# A nanobody interface on an anti-sigma factor antagonist

The starting design was a 126-residue nanobody that set its three complementarity-determining regions (CDRs) and part of its framework against a largely helical face of an anti-sigma factor antagonist from Verrucomicrobiota. All structures and binding outcomes described here were computed, and none was measured.

Target sequence: MKIEHDGTNLRVSEIGELNAVNASQFRDEVRAAMPRTPTSIEIDLTDTKFVDSSGLGALFALYKAANHSRDGVTLRLLNPRPPIQQLFELTQLHQLYEIARR

Starting nanobody: QVQLQESGGGLVQAGGSLRLSCAASGSISSFNIMGWYRQAPGKEREFVAGILRNGRPRYADSVKGRFTISRDNAKNTVYLQMNSLKPEDTAVYYCAVLNISDPGGGSDLFNFNFYWGQGTQVTVSS

A model of the two together, with the target as the first chain:
Amino acid sequence: MKIEHDGTNLRVSEIGELNAVNASQFRDEVRAAMPRTPTSIEIDLTDTKFVDSSGLGALFALYKAANHSRDGVTLRLLNPRPPIQQLFELTQLHQLYEIARR
Amino acid sequence: QVQLQESGGGLVQAGGSLRLSCAASGSISSFNIMGWYRQAPGKEREFVAGILRNGRPRYADSVKGRFTISRDNAKNTVYLQMNSLKPEDTAVYYCAVLNISDPGGGSDLFNFNFYWGQGTQVTVSS
């Protein structure tokens, strides 16, 4: 997992899986790296092969943390593979994060 | 457990209107997302509209400007007002609830529970 800042924009990449094994660590590391007043948080899922309910829980926890600090934070899930994008749409997570290609 | 009951489907002529309702009962969490999906014969279930508890809606492109989603938080009920109906809107419409709860104990892991209704048929004739 790689975490990069560009000012108040946070980008997280090189995520292989989000599951019961790593979801809590993913959440805690991203939360700790979050700027005080973030402008955007982008979770790059290019390398992500699998997401389960624990992974969804971690993404929700980040949504709550970002919105707790300030309104107007842009939240994006980048480049989900088709099965993972379908999971986000069927579970309504696409209501909390914008799904985008970059 | 959450139980979902859709109502308001039926047969309508093209250009007509229908209003769907879905009442959720049982253990509804303080954070939930309500929405509507539809499935036409031989097709995949697709997203139609969703709404956050604060009333923020989202729509599929195919229904924007024609459909309006709303919710009554006191009744745990979501509504879909469908105007300017087209034959391609013909499908079984499913209510959906995403229920997110904190199990406690400081774990910071949330429970995601997904519930689907039985569906209500909407048929739009030309």
């Amino acid at each position: 997992m790689k975490i990069e800042h560009d000012g108040t924009n946070l980008r997280v990449s090189e995520i292989g899986e989000l599951n019961a094994v790593n979801a809590s660590q993913f959440r805690d590391e991203v939360r700790a790296a979050m700027p005080r007043t973030p402008t955007s948080i982008e979770i790059d899922l290019t390398d992500t092969k699998f997401v389960d309910s624990s992974g969804l829980g971690a993404l929700f926890a980040l949504y709550k943390a970002a919105n707790h600090s300030r309104d107007g934070v842009t939240l994006r899930l980048l480049n989900p593979r088709p099965p993972i994008q379908q999971l986000f749409e069927l579970t309504q997570l696409h209501q909390l994060y914008e799904i985008a290609r970059r | 457990q959450v139980q979902l009951q859709e109502s308001g489907g039926g047969l309508v002529q093209a250009g007509g209107s229908l209003r769907l309702s879905c009442a959720a009962s049982g253990s509804i969490s303080s954070f939930n997302i309500m929405g509507w999906y539809r499935q036409a014969p031989g097709k995949e279930r697709e997203f139609v509209a969703g709404i956050l508890r604060n009333g923020r809606p989202r729509y599929a492109d195919s229904v924007k400007g024609r459909f309006t989603i709303s919710r009554d938080n006191a009744k745990n009920t979501v509504y879909l007002q469908m105007n300017s109906l087209k034959p391609e809107d013909t499908a079984v419409y499913y209510c959906a609830v995403l229920n997110i709860s904190d199990p406690g104990g400081g774990s910071d892991l949330f429970n995601f529970n997904f519930y689907w209704g039985q569906g209500t048929q909407v048929t739009v004739s030309s």

Residues are numbered sequentially along each chain, without an antibody scheme. CDR1, CDR2 and the framework gathered around the target stretch from Glu89 to Leu96, including the loop residue Gln92. CDR1 and CDR3 shared target Phe60, and CDR3 reached on to target Arg27. A script chose the mutations, all in the nanobody, and each mutant was compared with the best design so far, called the working design.

## CDR2 and CDR3 against the helices

The first mutant combined p.Leu52Ala in CDR2 with p.Phe114Leu in CDR3, whose original side chains rested on target Leu96 and Thr91, respectively. The predicted effect was negative, and no reliable pose emerged. Both side chains became smaller, so lost hydrophobic packing was a possible cause.

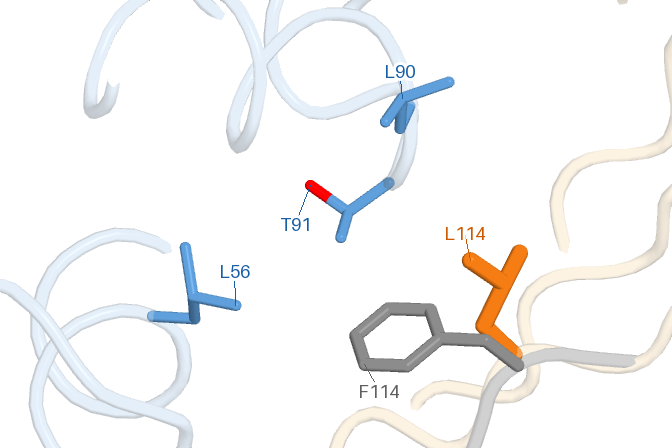
The p.Phe114Leu mutation is laid onto the earlier pose, with the old side chain gray, the new one orange and target Leu56, Leu90 and Thr91 blue. In every panel, a dashed line is a polar contact in that particular model; the text counts only contacts that most of the models share.

Next, p.Leu52Tyr altered the same contact with target Leu96, while p.Asp108Leu replaced a CDR3 residue that lay against target Arg27 and hydrogen-bonded to it through its own backbone. This mutant was predicted to bind more weakly and could not be placed with confidence. Removing an acid beside an arginine may have been costly, as may the added bulk in CDR2.

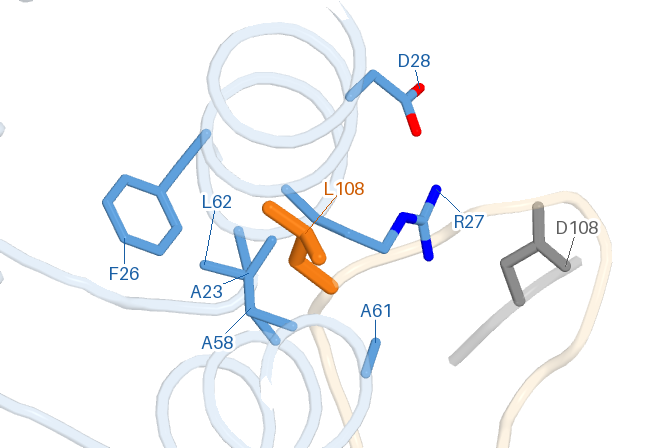
The p.Asp108Leu mutation is overlaid on the earlier pose near target Ala23, Phe26, Arg27 and Asp28.

Before p.Arg58Lys and p.Phe110Tyr, binder Arg58 touched target His94 and Gln95 and bonded to the His94 backbone, while binder Phe110 covered target Phe60, Ala61 and Lys64. The predicted effect was positive, and the mutant became the working design. Lys58 preserved the arginine's contacts, and Tyr110 stayed on target Phe60 and Ala61. Charge and aromatic character were conserved, but the contacts did not explain the gain.

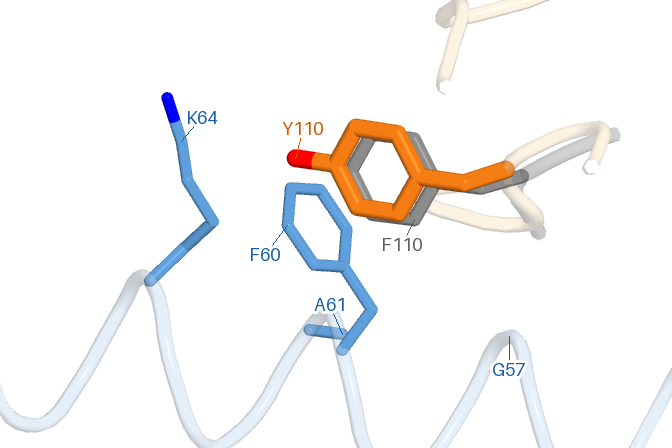
The p.Phe110Tyr mutation is shown with target Gly57, Phe60, Ala61 and Lys64.

## CDR1 between target Phe60 and Gln92

In CDR1, p.Phe31Gly removed a ring lying against target Phe60, Tyr63 and Leu96, and p.Gly35Arg enlarged a residue that only grazed target Gln92. The pair was predicted to bind much more weakly, with no dependable pose. Either the lost nonpolar surface or crowding by the arginine could have been responsible.

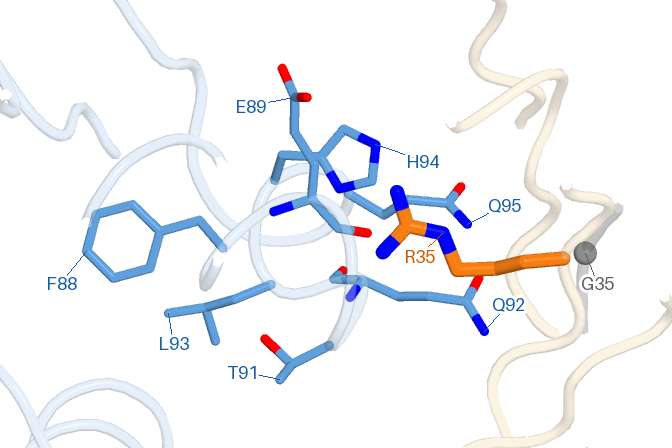
The p.Gly35Arg mutation is superimposed on the earlier pose near target Glu89, Thr91, Gln92 and Gln95.

The mutation p.Ile33Val shortened a residue that nestled against target Gln92, Gln95 and Leu96, its backbone bonded to Gln92. It came with p.Leu98Gln, at a CDR3 position in faint contact with target Thr91 and Gln92. The predicted effect was strongly negative, and the binding mode became uncertain. Both mutations reduced nonpolar bulk near the target loop, perhaps loosening the fit.

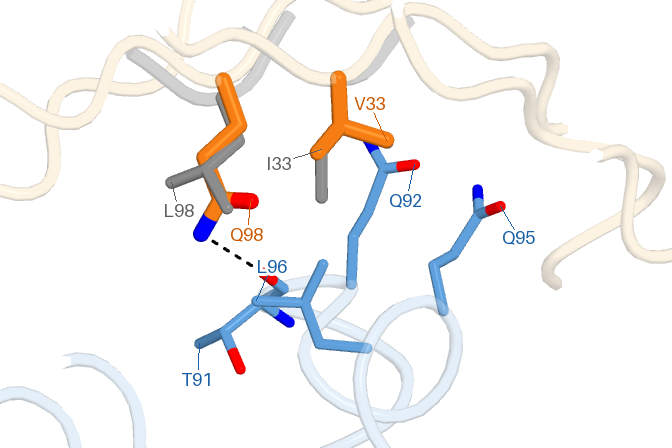
The p.Ile33Val and p.Leu98Gln mutations appear beside target Thr91, Gln92, Gln95 and Leu96.

With p.Phe31Ser and p.Leu52Tyr, the ring on target Phe60, Tyr63 and Leu96 was replaced along with a leucine that now leaned on target Gln95. Much weaker binding was predicted, and no convincing complex formed. Serine, like glycine, probably covered the hydrophobic patch poorly, although the tyrosine may also have contributed.

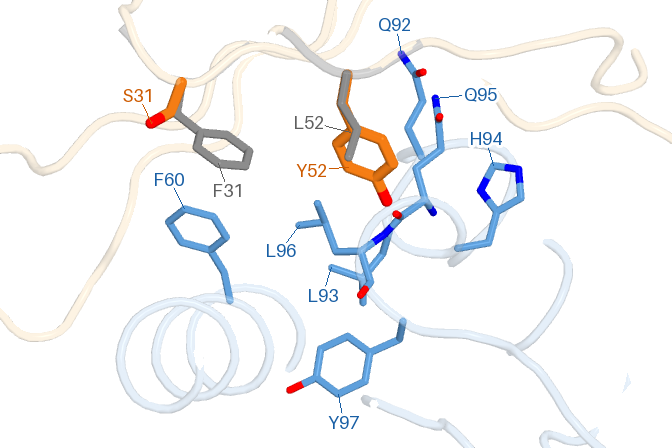
The p.Phe31Ser and p.Leu52Tyr mutations are laid onto the earlier pose near target Phe60, Gln95 and Leu96.

Another mutant paired p.Ile33Gln, at the contact with target Gln92, Gln95 and Leu96, with p.Ser107Glu, where the binder backbone bonded to target Arg27. Its predicted effect was strongly negative, leaving no trustworthy pose. A polar amide may have suited the surface of target Leu96 badly, outweighing any attraction between glutamate and arginine.

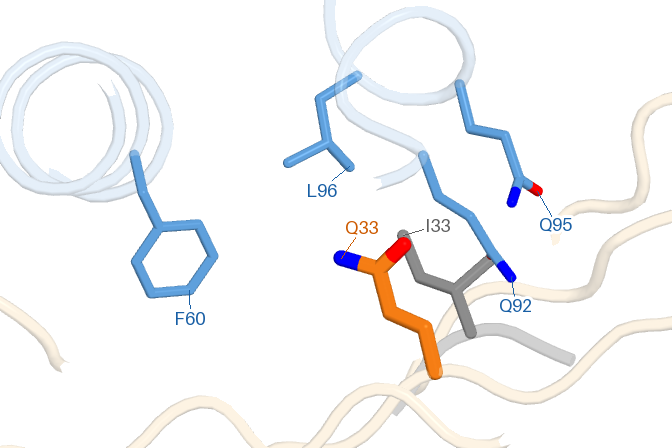
The p.Ile33Gln mutation is shown among target Phe60, Gln92, Gln95 and Leu96.

Together, p.Phe31Ile and p.Ile33Leu changed the ring on target Phe60, Tyr63 and Leu96 and the isoleucine on target Gln92, Gln95 and Leu96. The mutant was predicted to bind more tightly, and both mutations were carried forward. Ile31 retained only target Phe60, while Leu33 kept the backbone bond and touched target Gln92 and Leu96. Binder Met34 gained backbone bonds to target Gln92 and Gln95, and binder Trp116 met target Leu90. Differently shaped hydrophobic residues may have let the CDR1 backbone settle closer.

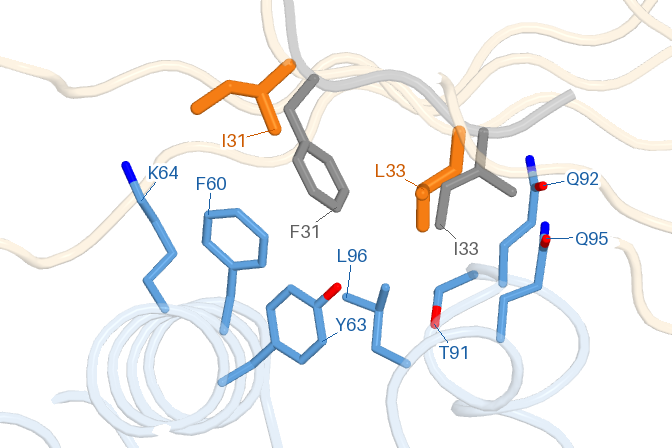
The p.Phe31Ile and p.Ile33Leu mutations are drawn with target Phe60, Tyr63, Gln92 and Leu96.

## CDR3 and the neighbouring loops

In CDR3, p.Asp102Pro affected a residue without stable target contact, and p.Phe114Asn replaced the ring on target Thr91. The predicted effect was positive, so both entered the working design. Pro102 made no lasting contact either, but Asn114 bonded to the backbone of target Leu90. Binder Asp108 gained a salt bridge to target Arg27, while binder Lys58 lost its bond to target His94. The amide plausibly helped by offering a bond that phenylalanine and leucine could not, though proline may also have stiffened the loop.

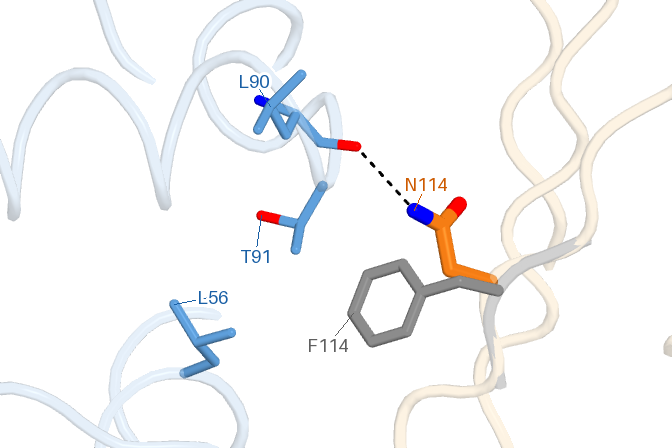
The p.Phe114Asn mutation is shown beside target Leu56, Leu90 and Thr91.

The mutations p.Met34His and p.Asp108Ser followed. The methionine backbone had bonded to target Gln92 and Gln95, and the aspartate had held target Ser24 and Arg27 through hydrogen bonds and the salt bridge. The nanobody was predicted to bind far more weakly. Its pose shifted, neither new residue held a steady contact, and binder Leu33 lost target Gln92. Losing the charge pair or disturbing CDR1 could each have caused the movement.

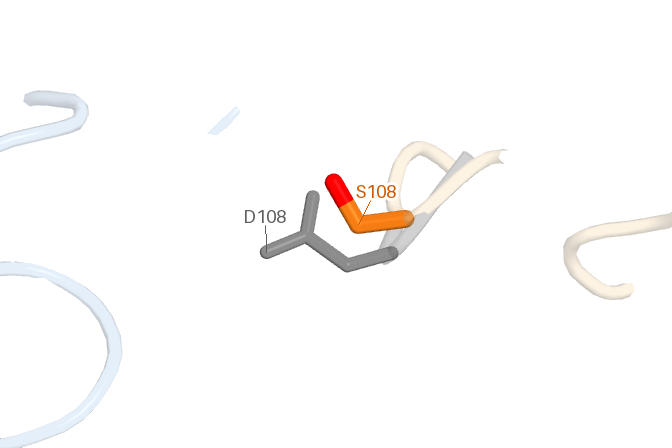
The p.Asp108Ser mutation is shown with the old binder laid onto the new pose and no target residue near enough to draw.

In the mutant carrying p.Leu33Arg and p.Val97Trp, the original leucine had contacted target Gln92 and Leu96, whereas the valine had merely brushed Gln92. A strongly negative effect was predicted, without a credible pose. The space around the target loop probably could not accommodate the charge, the large ring, or both.

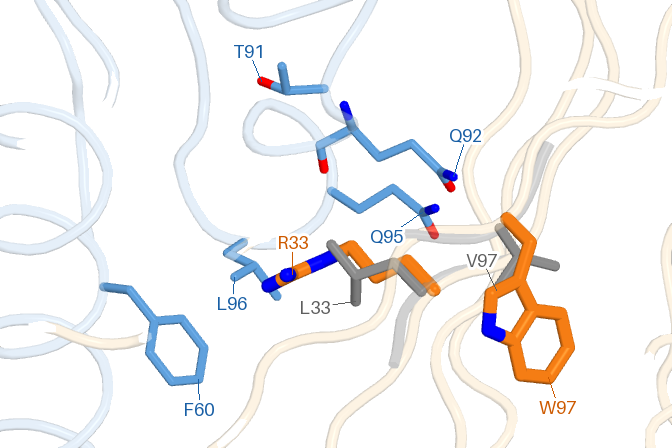
The p.Leu33Arg and p.Val97Trp mutations are overlaid on the earlier pose near target Phe60, Gln92 and Leu96.

Histidines were introduced by p.Arg56His, at a CDR2 residue bonded to the backbone of target Gln95, and p.Tyr110His, at the ring on target Phe60 and Ala61. The predicted effect was strongly negative. His56 made no persistent contact, His110 kept only target Phe60, and binder Gly35 lost a backbone bond to target Gln92. Histidine may have lacked the reach of either predecessor.

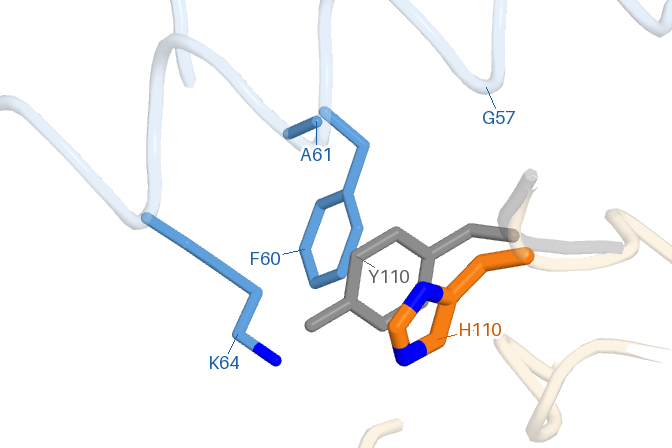
The p.Tyr110His mutation appears with target Gly57, Phe60, Ala61 and Lys64.

Then p.Leu33Asp put an acid at the contact with target Gln92 and Leu96, and p.Tyr110Phe removed the hydroxyl from the ring on target Phe60 and Ala61. This mutant was predicted to bind much more weakly, and its placement was unresolved. Because earlier designs had accommodated Phe110, the charge in a hydrophobic contact was the likelier cause.

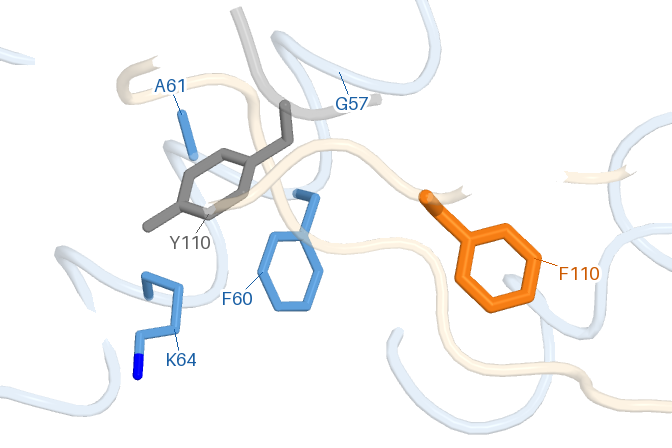
The p.Tyr110Phe mutation is superimposed on the earlier pose beside target Phe60, Ala61 and Lys64.

The pair p.Val97Tyr and p.Tyr110Ile enlarged the valine skirting target Gln92 and replaced the ring on target Phe60 and Ala61. Far weaker binding was predicted, with no reliable pose. Tyrosine may have crowded binder position 97, as suspected for tryptophan, and branched isoleucine may have fitted the helix less well than a flat ring.

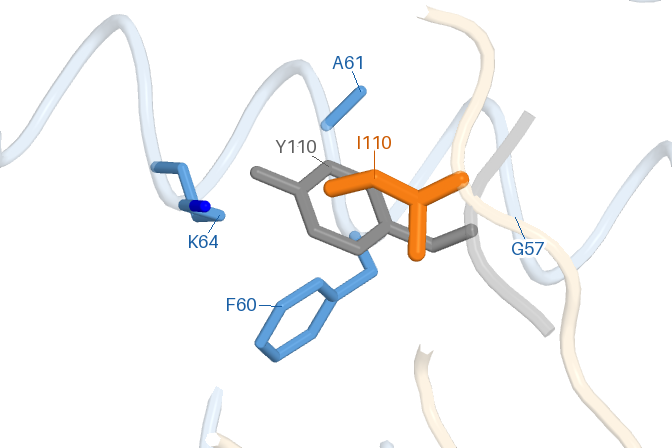
The p.Tyr110Ile mutation is drawn with target Gly57, Phe60, Ala61 and Lys64.

## CDR2, CDR3 and the helix bearing target Phe60

The mutation p.Arg53Trp changed a CDR2 residue with no stable target contact, while p.Phe112Val shrank a CDR3 side chain lying on target Leu56, Phe60 and Leu93. The mutant was predicted to bind much more tightly and became the working design. Trp53 covered target Phe60, Tyr63 and Leu96, the patch once occupied by binder Phe31, and Val112 kept target Leu56. Burial of the broad indole ring was a plausible explanation, but neither mutation was tested alone.

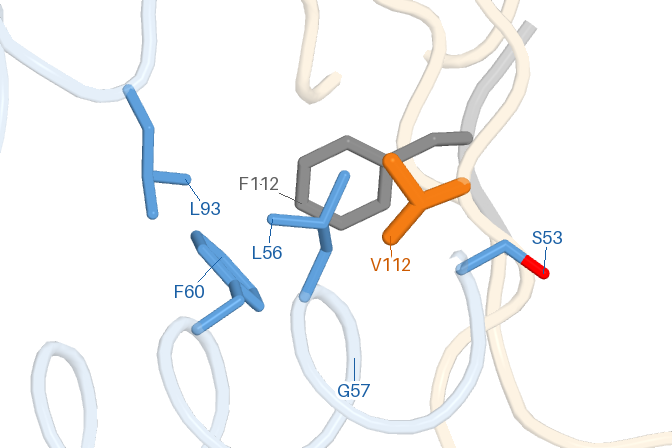
The p.Phe112Val mutation is shown among target Ser53, Leu56, Gly57, Phe60 and Leu93.

With p.Gly50Val and p.Leu109Ala, a CDR2 glycine just reaching target Gln92 and Gln95 was enlarged, and a CDR3 leucine seated among target Ala23, Arg27, Ser54 and Ala58 was trimmed. The predicted effect was strongly negative, and no pose was well supported. Valine may have obstructed a close approach, and alanine may have left a gap between the helices.

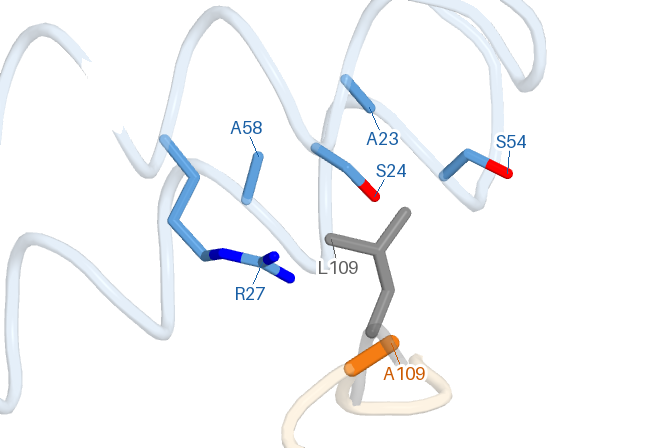
The p.Leu109Ala mutation appears beside target Ala23, Ser24, Arg27, Ser54 and Ala58.

## The interface as a whole

The best design carried p.Phe31Ile, p.Ile33Leu, p.Arg53Trp, p.Arg58Lys, p.Asp102Pro, p.Phe110Tyr, p.Phe112Val and p.Phe114Asn. It was predicted to bind far more tightly than the starting nanobody, through a confidently modelled interface.

Final nanobody: QVQLQESGGGLVQAGGSLRLSCAASGSISSINLMGWYRQAPGKEREFVAGILWNGRPKYADSVKGRFTISRDNAKNTVYLQMNSLKPEDTAVYYCAVLNISPPGGGSDLYNVNNYWGQGTQVTVSS

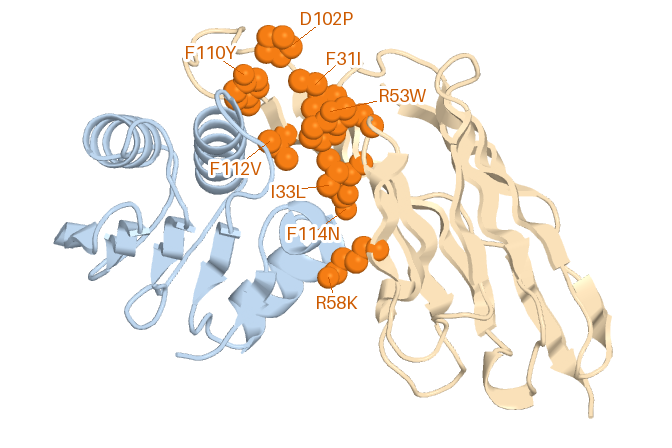
The final complex is shown with the target pale blue, the binder pale orange and the side chains that differ from the start as orange spheres.

Because mutations came in pairs, preferences at single positions remained inferences. The predictions favored hydrophobic cover for target Phe60, Tyr63 and Leu96, supplied by binder Ile31, Leu33, Leu52, Trp53 and Ile100, with aromatic Tyr110 alongside, hydrogen-bonded to target Lys64. They also favored a close approach to target Gln92, which bonded to the backbones of binder Leu33, Gly35 and Ala96. Around this core, the polar side chains of binder Tyr37, Arg56 and Asn114 engaged the target backbone, acidic binder Asp108 paired with target Arg27, and binder Leu109 filled the neighbouring space.

The predictions disfavored mutants with tiny residues at binder position 31, polar or charged residues at 33, added bulk at 35, 50 or 97, or no acid at 108. The same held for mutants that replaced Leu52 or put smaller residues at 56, 109 or 110.